Researcher: The target is a DUF3211 domain-containing protein from Acidianus, possibly just one domain of it: MIKEELLLYIKEGRKEDFLKKISSILPPSDDVSISLGKMGLYEYVIDRNGFSLIQMAEDEYLPYLSSNEKRIEFHQIPKTLIEKIDYVKVLEQLKSILEQFGGRDKKYSSLAKEVGELIEALRN

The starting design is a 92-residue minibinder: SREGERMFFRFMMYLLDNYNDAEIIEKLEEQLRLQKRALNKMRRDPAQRDPEEERILEELIEALERELALFRRGEGREHALEKRREALAEAQ

How does it sit?

Modeller: Its second helix runs across target loop residues Asp30 to Ser33 and strand residues Ile54 and Glu69, reaching a target helix at Gln100. Its first and third helices meet the target loop from Tyr61 to Leu65. All structures and binding changes here are computed, not measured.

Researcher: Take the best design so far as the reference. The first step mutates the binder with Arg44Ala and Glu53Arg. Arg44 lies against target Ser96, Ile97 and Gln100, while Glu53 grazes target Tyr64. Which direction does binding move?

Modeller: Downward, in the prediction, and no reliable pose emerges. Alanine may be too short to reach the target helix, but the charge reversal at 53 could also be responsible.

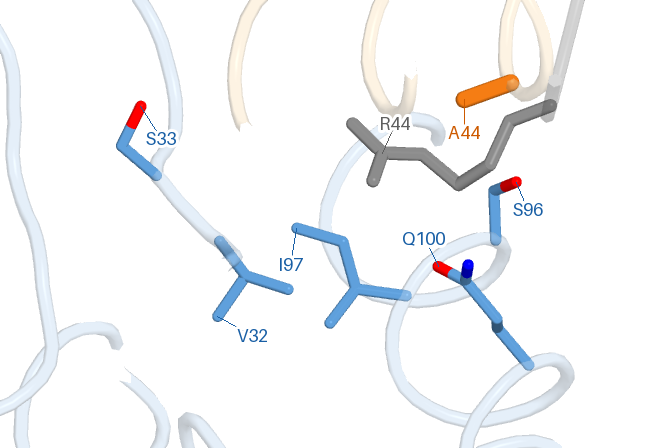
Arg44Ala near target Ser96, Ile97 and Gln100, with the old side chain gray, the new one orange and target residues blue. Dashes in these pictures mark polar contacts in a single prediction; a bond that most other predictions lack is treated as absent in the text.

Researcher: Estimate the effect of Leu34Ala with Asn40His. Leu34 touches target Ile54, Ser67 and Asn68; Asn40 hydrogen-bonds to target Gln100 and the Asp31 backbone.

Modeller: They likely impair predicted binding. The placement becomes uncertain, so I can only infer that alanine leaves a hydrophobic gap or that histidine fits the hydrogen bonds poorly.

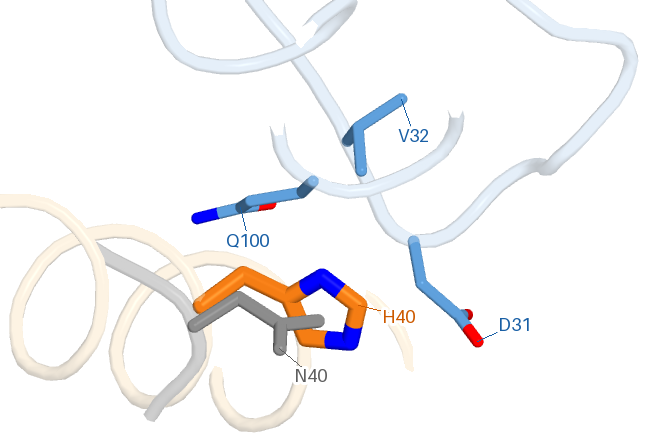
Asn40His with target Asp31, Val32 and Gln100.

Researcher: I need a binder at least as good as the reference. Does Glu30Asp with Arg37Val clear that bar? Binder Glu30 touches target Asn68 and bonds to the Glu69 backbone. Arg37 lies along target Asp30 to Ser33 and forms salt bridges with Asp47 and Glu69.

Modeller: No, it is predicted to fall short, with no dependable pose. Valine cannot pair with those acids, a plausible cause, though residue 30 is shortened too.

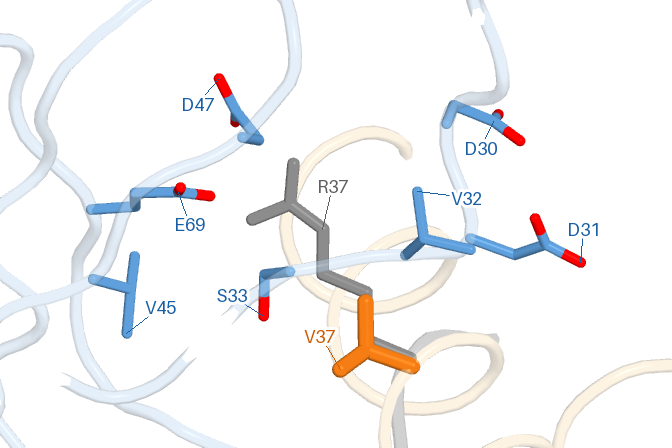
Arg37Val with target Asp30 to Ser33, Asp47 and Glu69.

Researcher: Imagine a version differing only by Met7Gln and Phe8Val. Met7 rests on target Pro63 and Tyr64, and Phe8 brushes Leu65. How would its affinity compare?

Modeller: Much higher predicted affinity, making it the new reference. Gln7 keeps methionine's contacts and adds a hydrogen bond to the Tyr64 backbone, while Val8 still only brushes Leu65. Binder Arg10 gains a bond to the Tyr61 backbone, and binder Ile56 and Leu60 settle against Tyr64 and Leu65, respectively. An amide seems to suit this loop's available backbone, but the mutations share the credit.

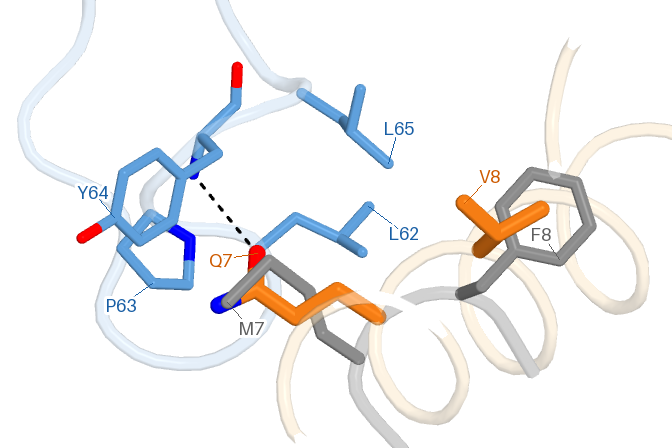
Met7Gln and Phe8Val with target Leu62 to Leu65.

Researcher: What do Leu34Arg and Lys36Glu do to binding? Leu34 sits against target Ile54 and Ser67 to Glu69, and Lys36 against Asp31.

Modeller: They sharply weaken predicted binding, leaving no trustworthy pose. Arginine puts charge against hydrophobic Ile54, and glutamate puts an acid beside an acid. Either could be costly.

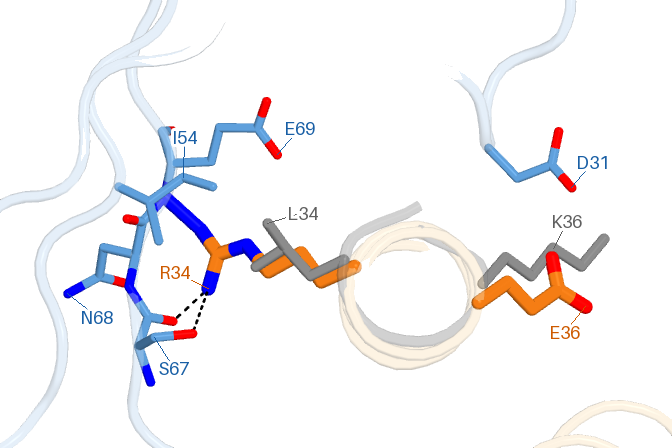
Leu34Arg and Lys36Glu with target Asp31, Ile54 and Ser67 to Glu69.

Researcher: Which way does binding move with Leu16Val and Leu60Ile? Leu16 has no steady target contact; Leu60 touches target Tyr64 and Leu65.

Modeller: Nowhere; the prediction stays about flat, and the reference stands. Val16 stays off the interface. Ile60 keeps Tyr64 but loses Leu65, while binder Arg10 picks up Leu62. A similar hydrophobic side chain seems tolerable at 60.

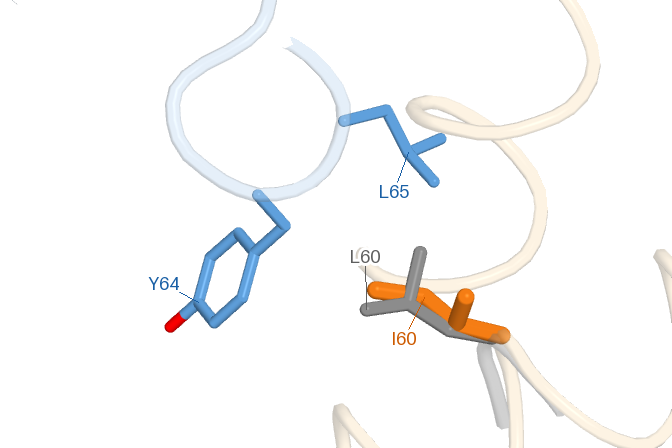
Leu60Ile with target Tyr64 and Leu65.

Researcher: Estimate the effect of Tyr14Arg with Glu53Asp. Tyr14 makes no lasting target contact. In the reference, Glu53 leans on target Tyr64 and hydrogen-bonds to it.

Modeller: They likely maintain predicted binding, so neither is adopted here. Arg14 forms a salt bridge with target Asp59 and touches Leu62. The shorter Asp53 keeps the hydrogen bond but loses the packing, so a gain and a loss may cancel.

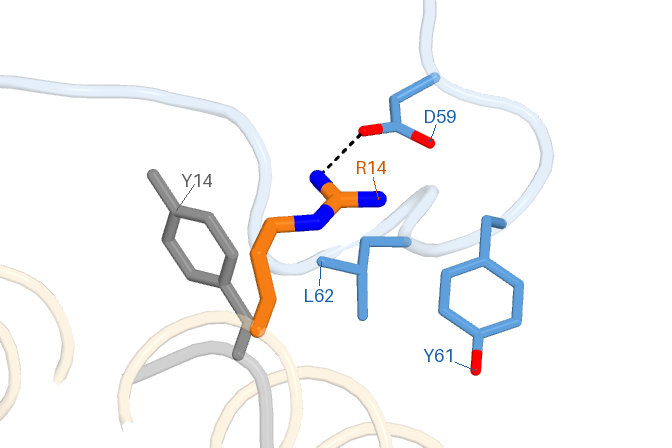
Tyr14Arg with target Asp59, Tyr61 and Leu62.

Researcher: Does Tyr14Arg with Glu67His clear the bar set by the reference? Neither original residue steadily touches the target.

Modeller: Yes, it is predicted to surpass it, and becomes the reference. Arg14 again reaches target Asp59 and Leu62, this time with Glu53 intact. The salt bridge is the visible explanation, though His67, which stays off the target, could contribute indirectly.

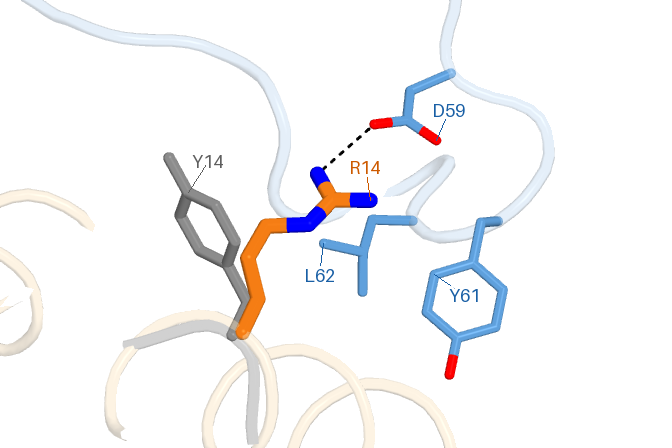
Tyr14Arg with target Asp59, Tyr61 and Leu62.

Researcher: Imagine adding Arg10Leu and Leu57Met. Arg10 lies against target Tyr61 and bonds to its backbone; Leu57 touches Tyr64. How would affinity compare?

Modeller: Lower than the reference, by prediction. Leu10 cannot make that side-chain hydrogen bond and only skims Tyr61 and Leu62. Met57 still touches Tyr64 and binder Gln7 gains Leu62, but binder Glu53 loses its hold on Tyr64. Either loss could matter.

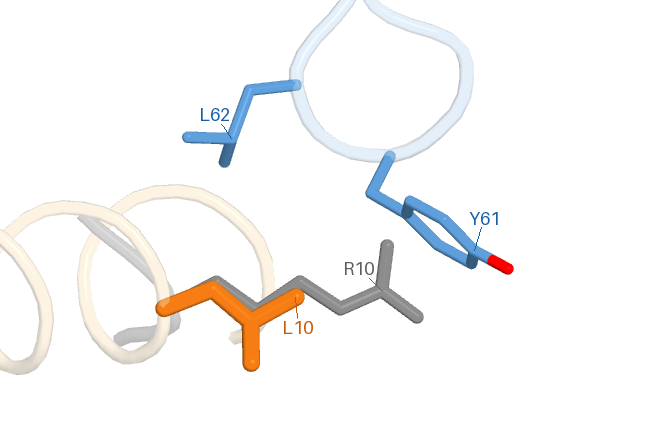
Arg10Leu with target Tyr61 and Leu62.

Researcher: What do Phe11Leu and Glu30Thr do? Phe11 rests on target Leu62 and Leu65. Binder Glu30 touches Asn68 and bonds to the Glu69 backbone.

Modeller: They strengthen predicted binding, and both carry forward. Leu11 keeps the same partners, while Thr30 only grazes Glu69, so the contacts don't explain the gain. Perhaps leucine fits better, or removing an acid near target Glu69 eases repulsion.

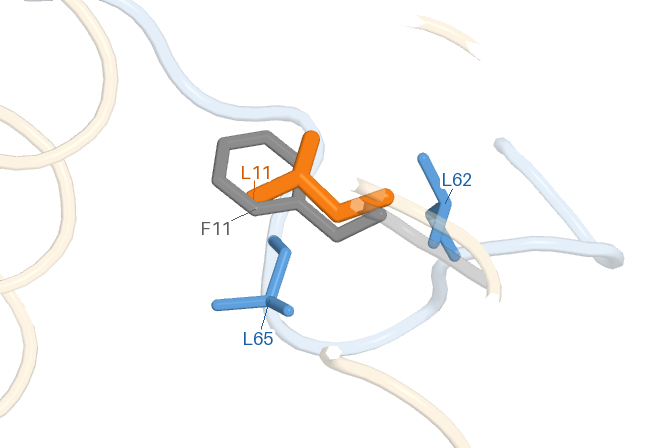
Phe11Leu with target Leu62 and Leu65.

Researcher: Which direction does binding move with Ala38Arg and Glu90Ala? Neither position has a steady target contact.

Modeller: It stays roughly level in the prediction, so the reference is unchanged. Ala90 remains off the interface. Arg38 reaches target Tyr64, but binder Glu53 loses its hydrogen bond there, possibly trading one interaction for another.

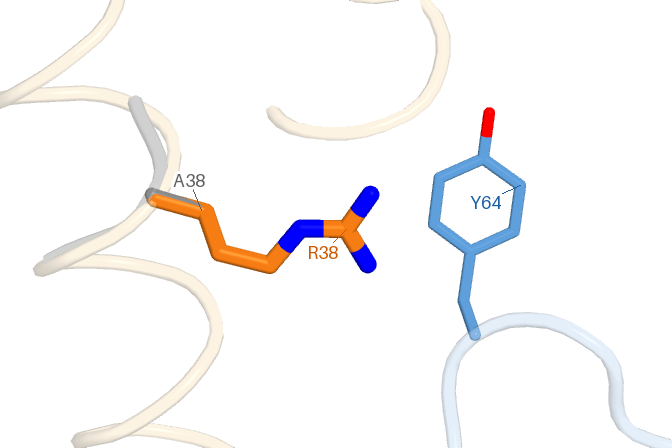
Ala38Arg with target Tyr64.

Researcher: Estimate the effect of Arg44Lys with Ile56Glu. Arg44 lies against target Ser96, Ile97 and Gln100, and Ile56 against Tyr64.

Modeller: They likely impair predicted binding severely. Lys44 makes only glancing contact, and Glu56 leaves the target. Binder Glu53 loses Tyr64, Gln7 loses its backbone bond, and Arg37 comes near the like charge of target Arg71. New contacts from binder Asn40 and Leu64 apparently cannot compensate. I suspect an acid disrupts the packing around Tyr64, while lysine lacks arginine's broad tip.

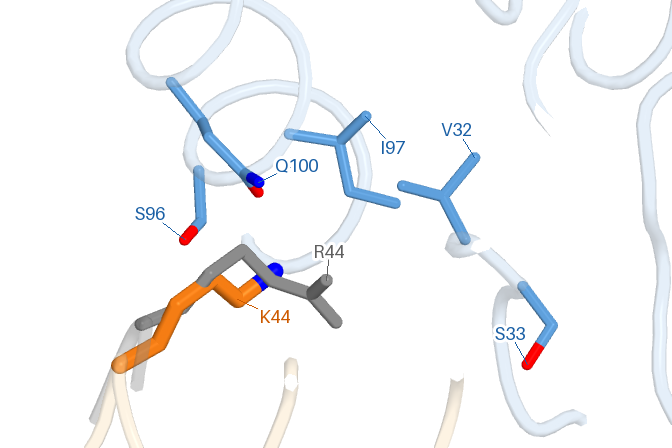
Arg44Lys with target Ser96, Ile97 and Gln100.

Researcher: Does Thr30Glu with Glu53Asp clear the bar? Binder Thr30 grazes target Glu69, and Glu53 both touches and hydrogen-bonds to Tyr64.

Modeller: No, it is predicted to fall far short. Glu30 regains Asn68 and the Glu69 backbone bond, and binder Leu34 and Asn40 add contacts, so more contacts need not mean a better design. Asp53 again loses its packing. That loss and the restored acid near Glu69 fit the earlier steps, but neither is isolated.

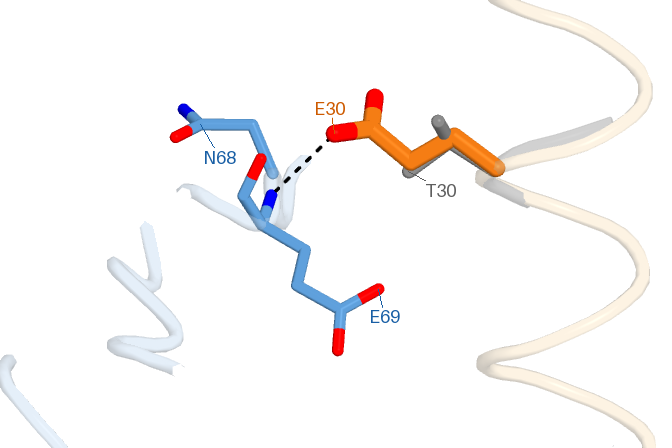
Thr30Glu with target Asn68 and Glu69.

Researcher: Imagine Arg14His with Arg37Lys. Arg14 pairs with target Asp59 and touches Leu62. Arg37 bonds to the Asp30 backbone, lines Asp31 to Ser33, and pairs with Asp47 and Glu69. How would affinity compare?

Modeller: Predicted affinity is lower. His14 makes no steady contact. Lys37 keeps the salt bridges but loses Val32 and the backbone bond, and binder Asn40 lets go of the Asp31 backbone. Binder Arg10 and Leu34 gain some packing. Arginine's reach and forked, hydrogen-bonding tip may matter beyond its charge.

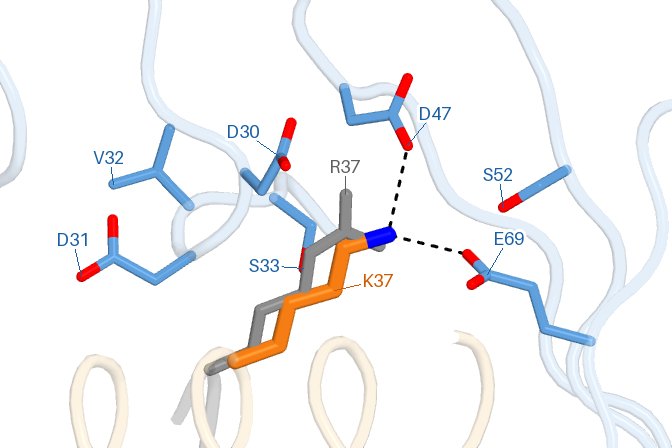
Arg37Lys with target Asp30 to Ser33, Asp47 and Glu69.

Researcher: What do Lys36Arg and Asp45Glu do? Lys36 touches target Asp31; Asp45 sits in a binder loop without steady target contact.

Modeller: Nothing notable; predicted binding holds steady and the reference stays. Arg36 still touches Asp31, and Glu45 stays clear. Both mutations preserve charge, which may be enough here.

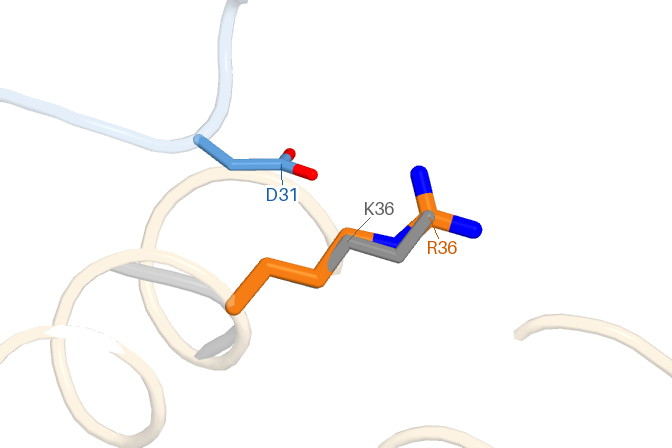
Lys36Arg with target Asp31.

Researcher: Which way does binding move with Leu11Met and Glu53Gln? Leu11 meets target Leu62 and Leu65, while Glu53 touches and bonds to Tyr64.

Modeller: Downward, as modelled. Both replacements keep those interactions, so the contacts offer no explanation. Methionine's flexibility or a weaker hydrogen bond from neutral glutamine might contribute.

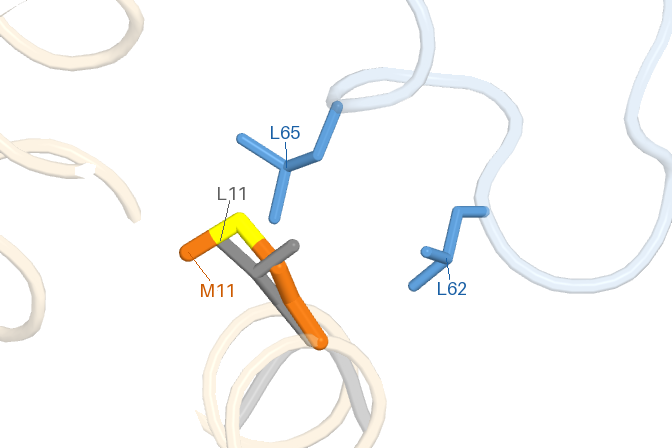
Leu11Met with target Leu62 and Leu65.

Researcher: Estimate the effect of Gln7Leu with Arg37Trp. Gln7 touches target Pro63 and bonds to the Tyr64 backbone. Arg37 links the Asp30 loop with target Asp47 and Glu69.

Modeller: They likely impair predicted binding greatly. Leu7 shifts to Leu65 and loses the bond. Trp37 touches Val45 and Ile54 and bonds to the Ser33 backbone, but the salt bridges vanish. Binder Arg44 also loses Gln100, and Glu53 its hydrogen bond. Hydrophobic contact seems a poor substitute for these polar interactions.

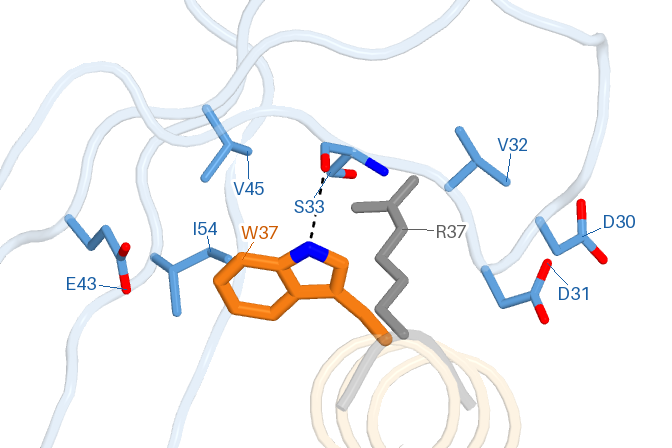
Arg37Trp with target Asp30 to Ser33, Val45 and Ile54.

Researcher: Does Gln35Val with Glu53Ser clear the bar? Gln35 bonds to the target's Tyr64 backbone and touches Leu65; Glu53 lies against Tyr64 and bonds to it.

Modeller: No, it falls well short in the prediction. Both replacements make only faint contact, and binder Gln7 no longer rests on Tyr64. They are probably too short to hold this loop.

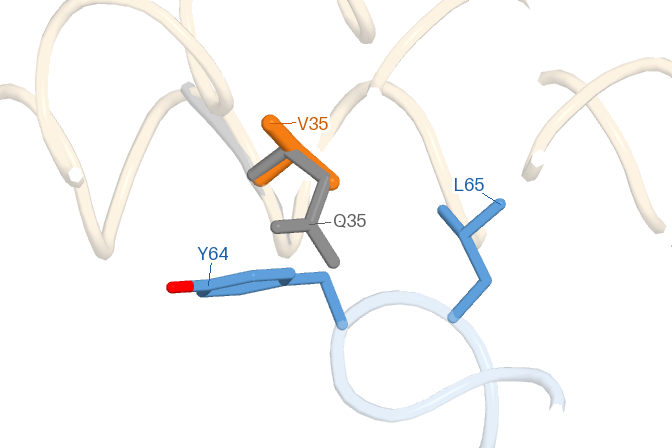
Gln35Val with target Tyr64 and Leu65.

Researcher: Which design is best overall?

Modeller: The one carrying Met7Gln, Phe8Val, Phe11Leu, Tyr14Arg, Glu30Thr and Glu67His. It has a confidently modelled interface and far better predicted binding than the start: SREGERQVFRLMMRLLDNYNDAEIIEKLETQLRLQKRALNKMRRDPAQRDPEEERILEELIEALERHLALFRRGEGREHALEKRREALAEAQ

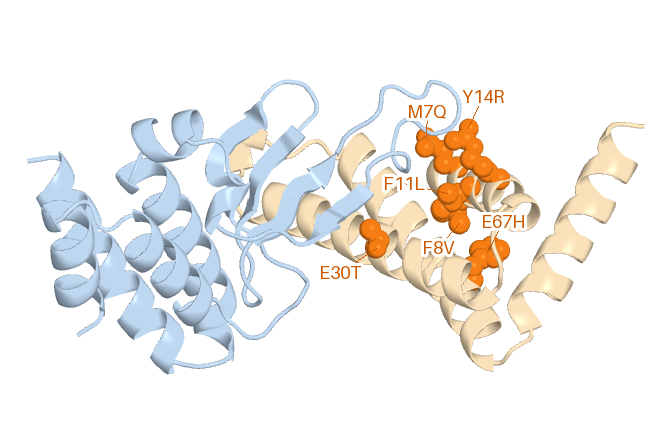
The final complex, with the target pale blue, the binder pale orange and side chains that differ from the start as orange spheres.

Researcher: What does this target want from a binder?

Modeller: The mutations come in pairs, so single-position preferences are inferences. Around the target's Tyr61 to Leu65 loop, the predictions favor long polar side chains that bond to its backbone: binder Gln7, Arg10 and Gln35. They also favor hydrophobic packing from Leu11, Ile56, Leu57 and Leu60, with Glu53 holding target Tyr64 and Arg14 reaching target Asp59.

On the acidic patch, they favor binder Arg37 between target Asp47 and Glu69, lysine or arginine at 36, and threonine over glutamate at 30. Binder Leu34 covers target Ile54, Asn40 bonds to the Asp31 backbone, and Arg44 meets the target helix.

They disfavor charges at hydrophobic positions 34 and 56, acids facing the acidic patch, shortening the residues that hold Tyr64, and replacing Arg37 or Arg44, even with lysine.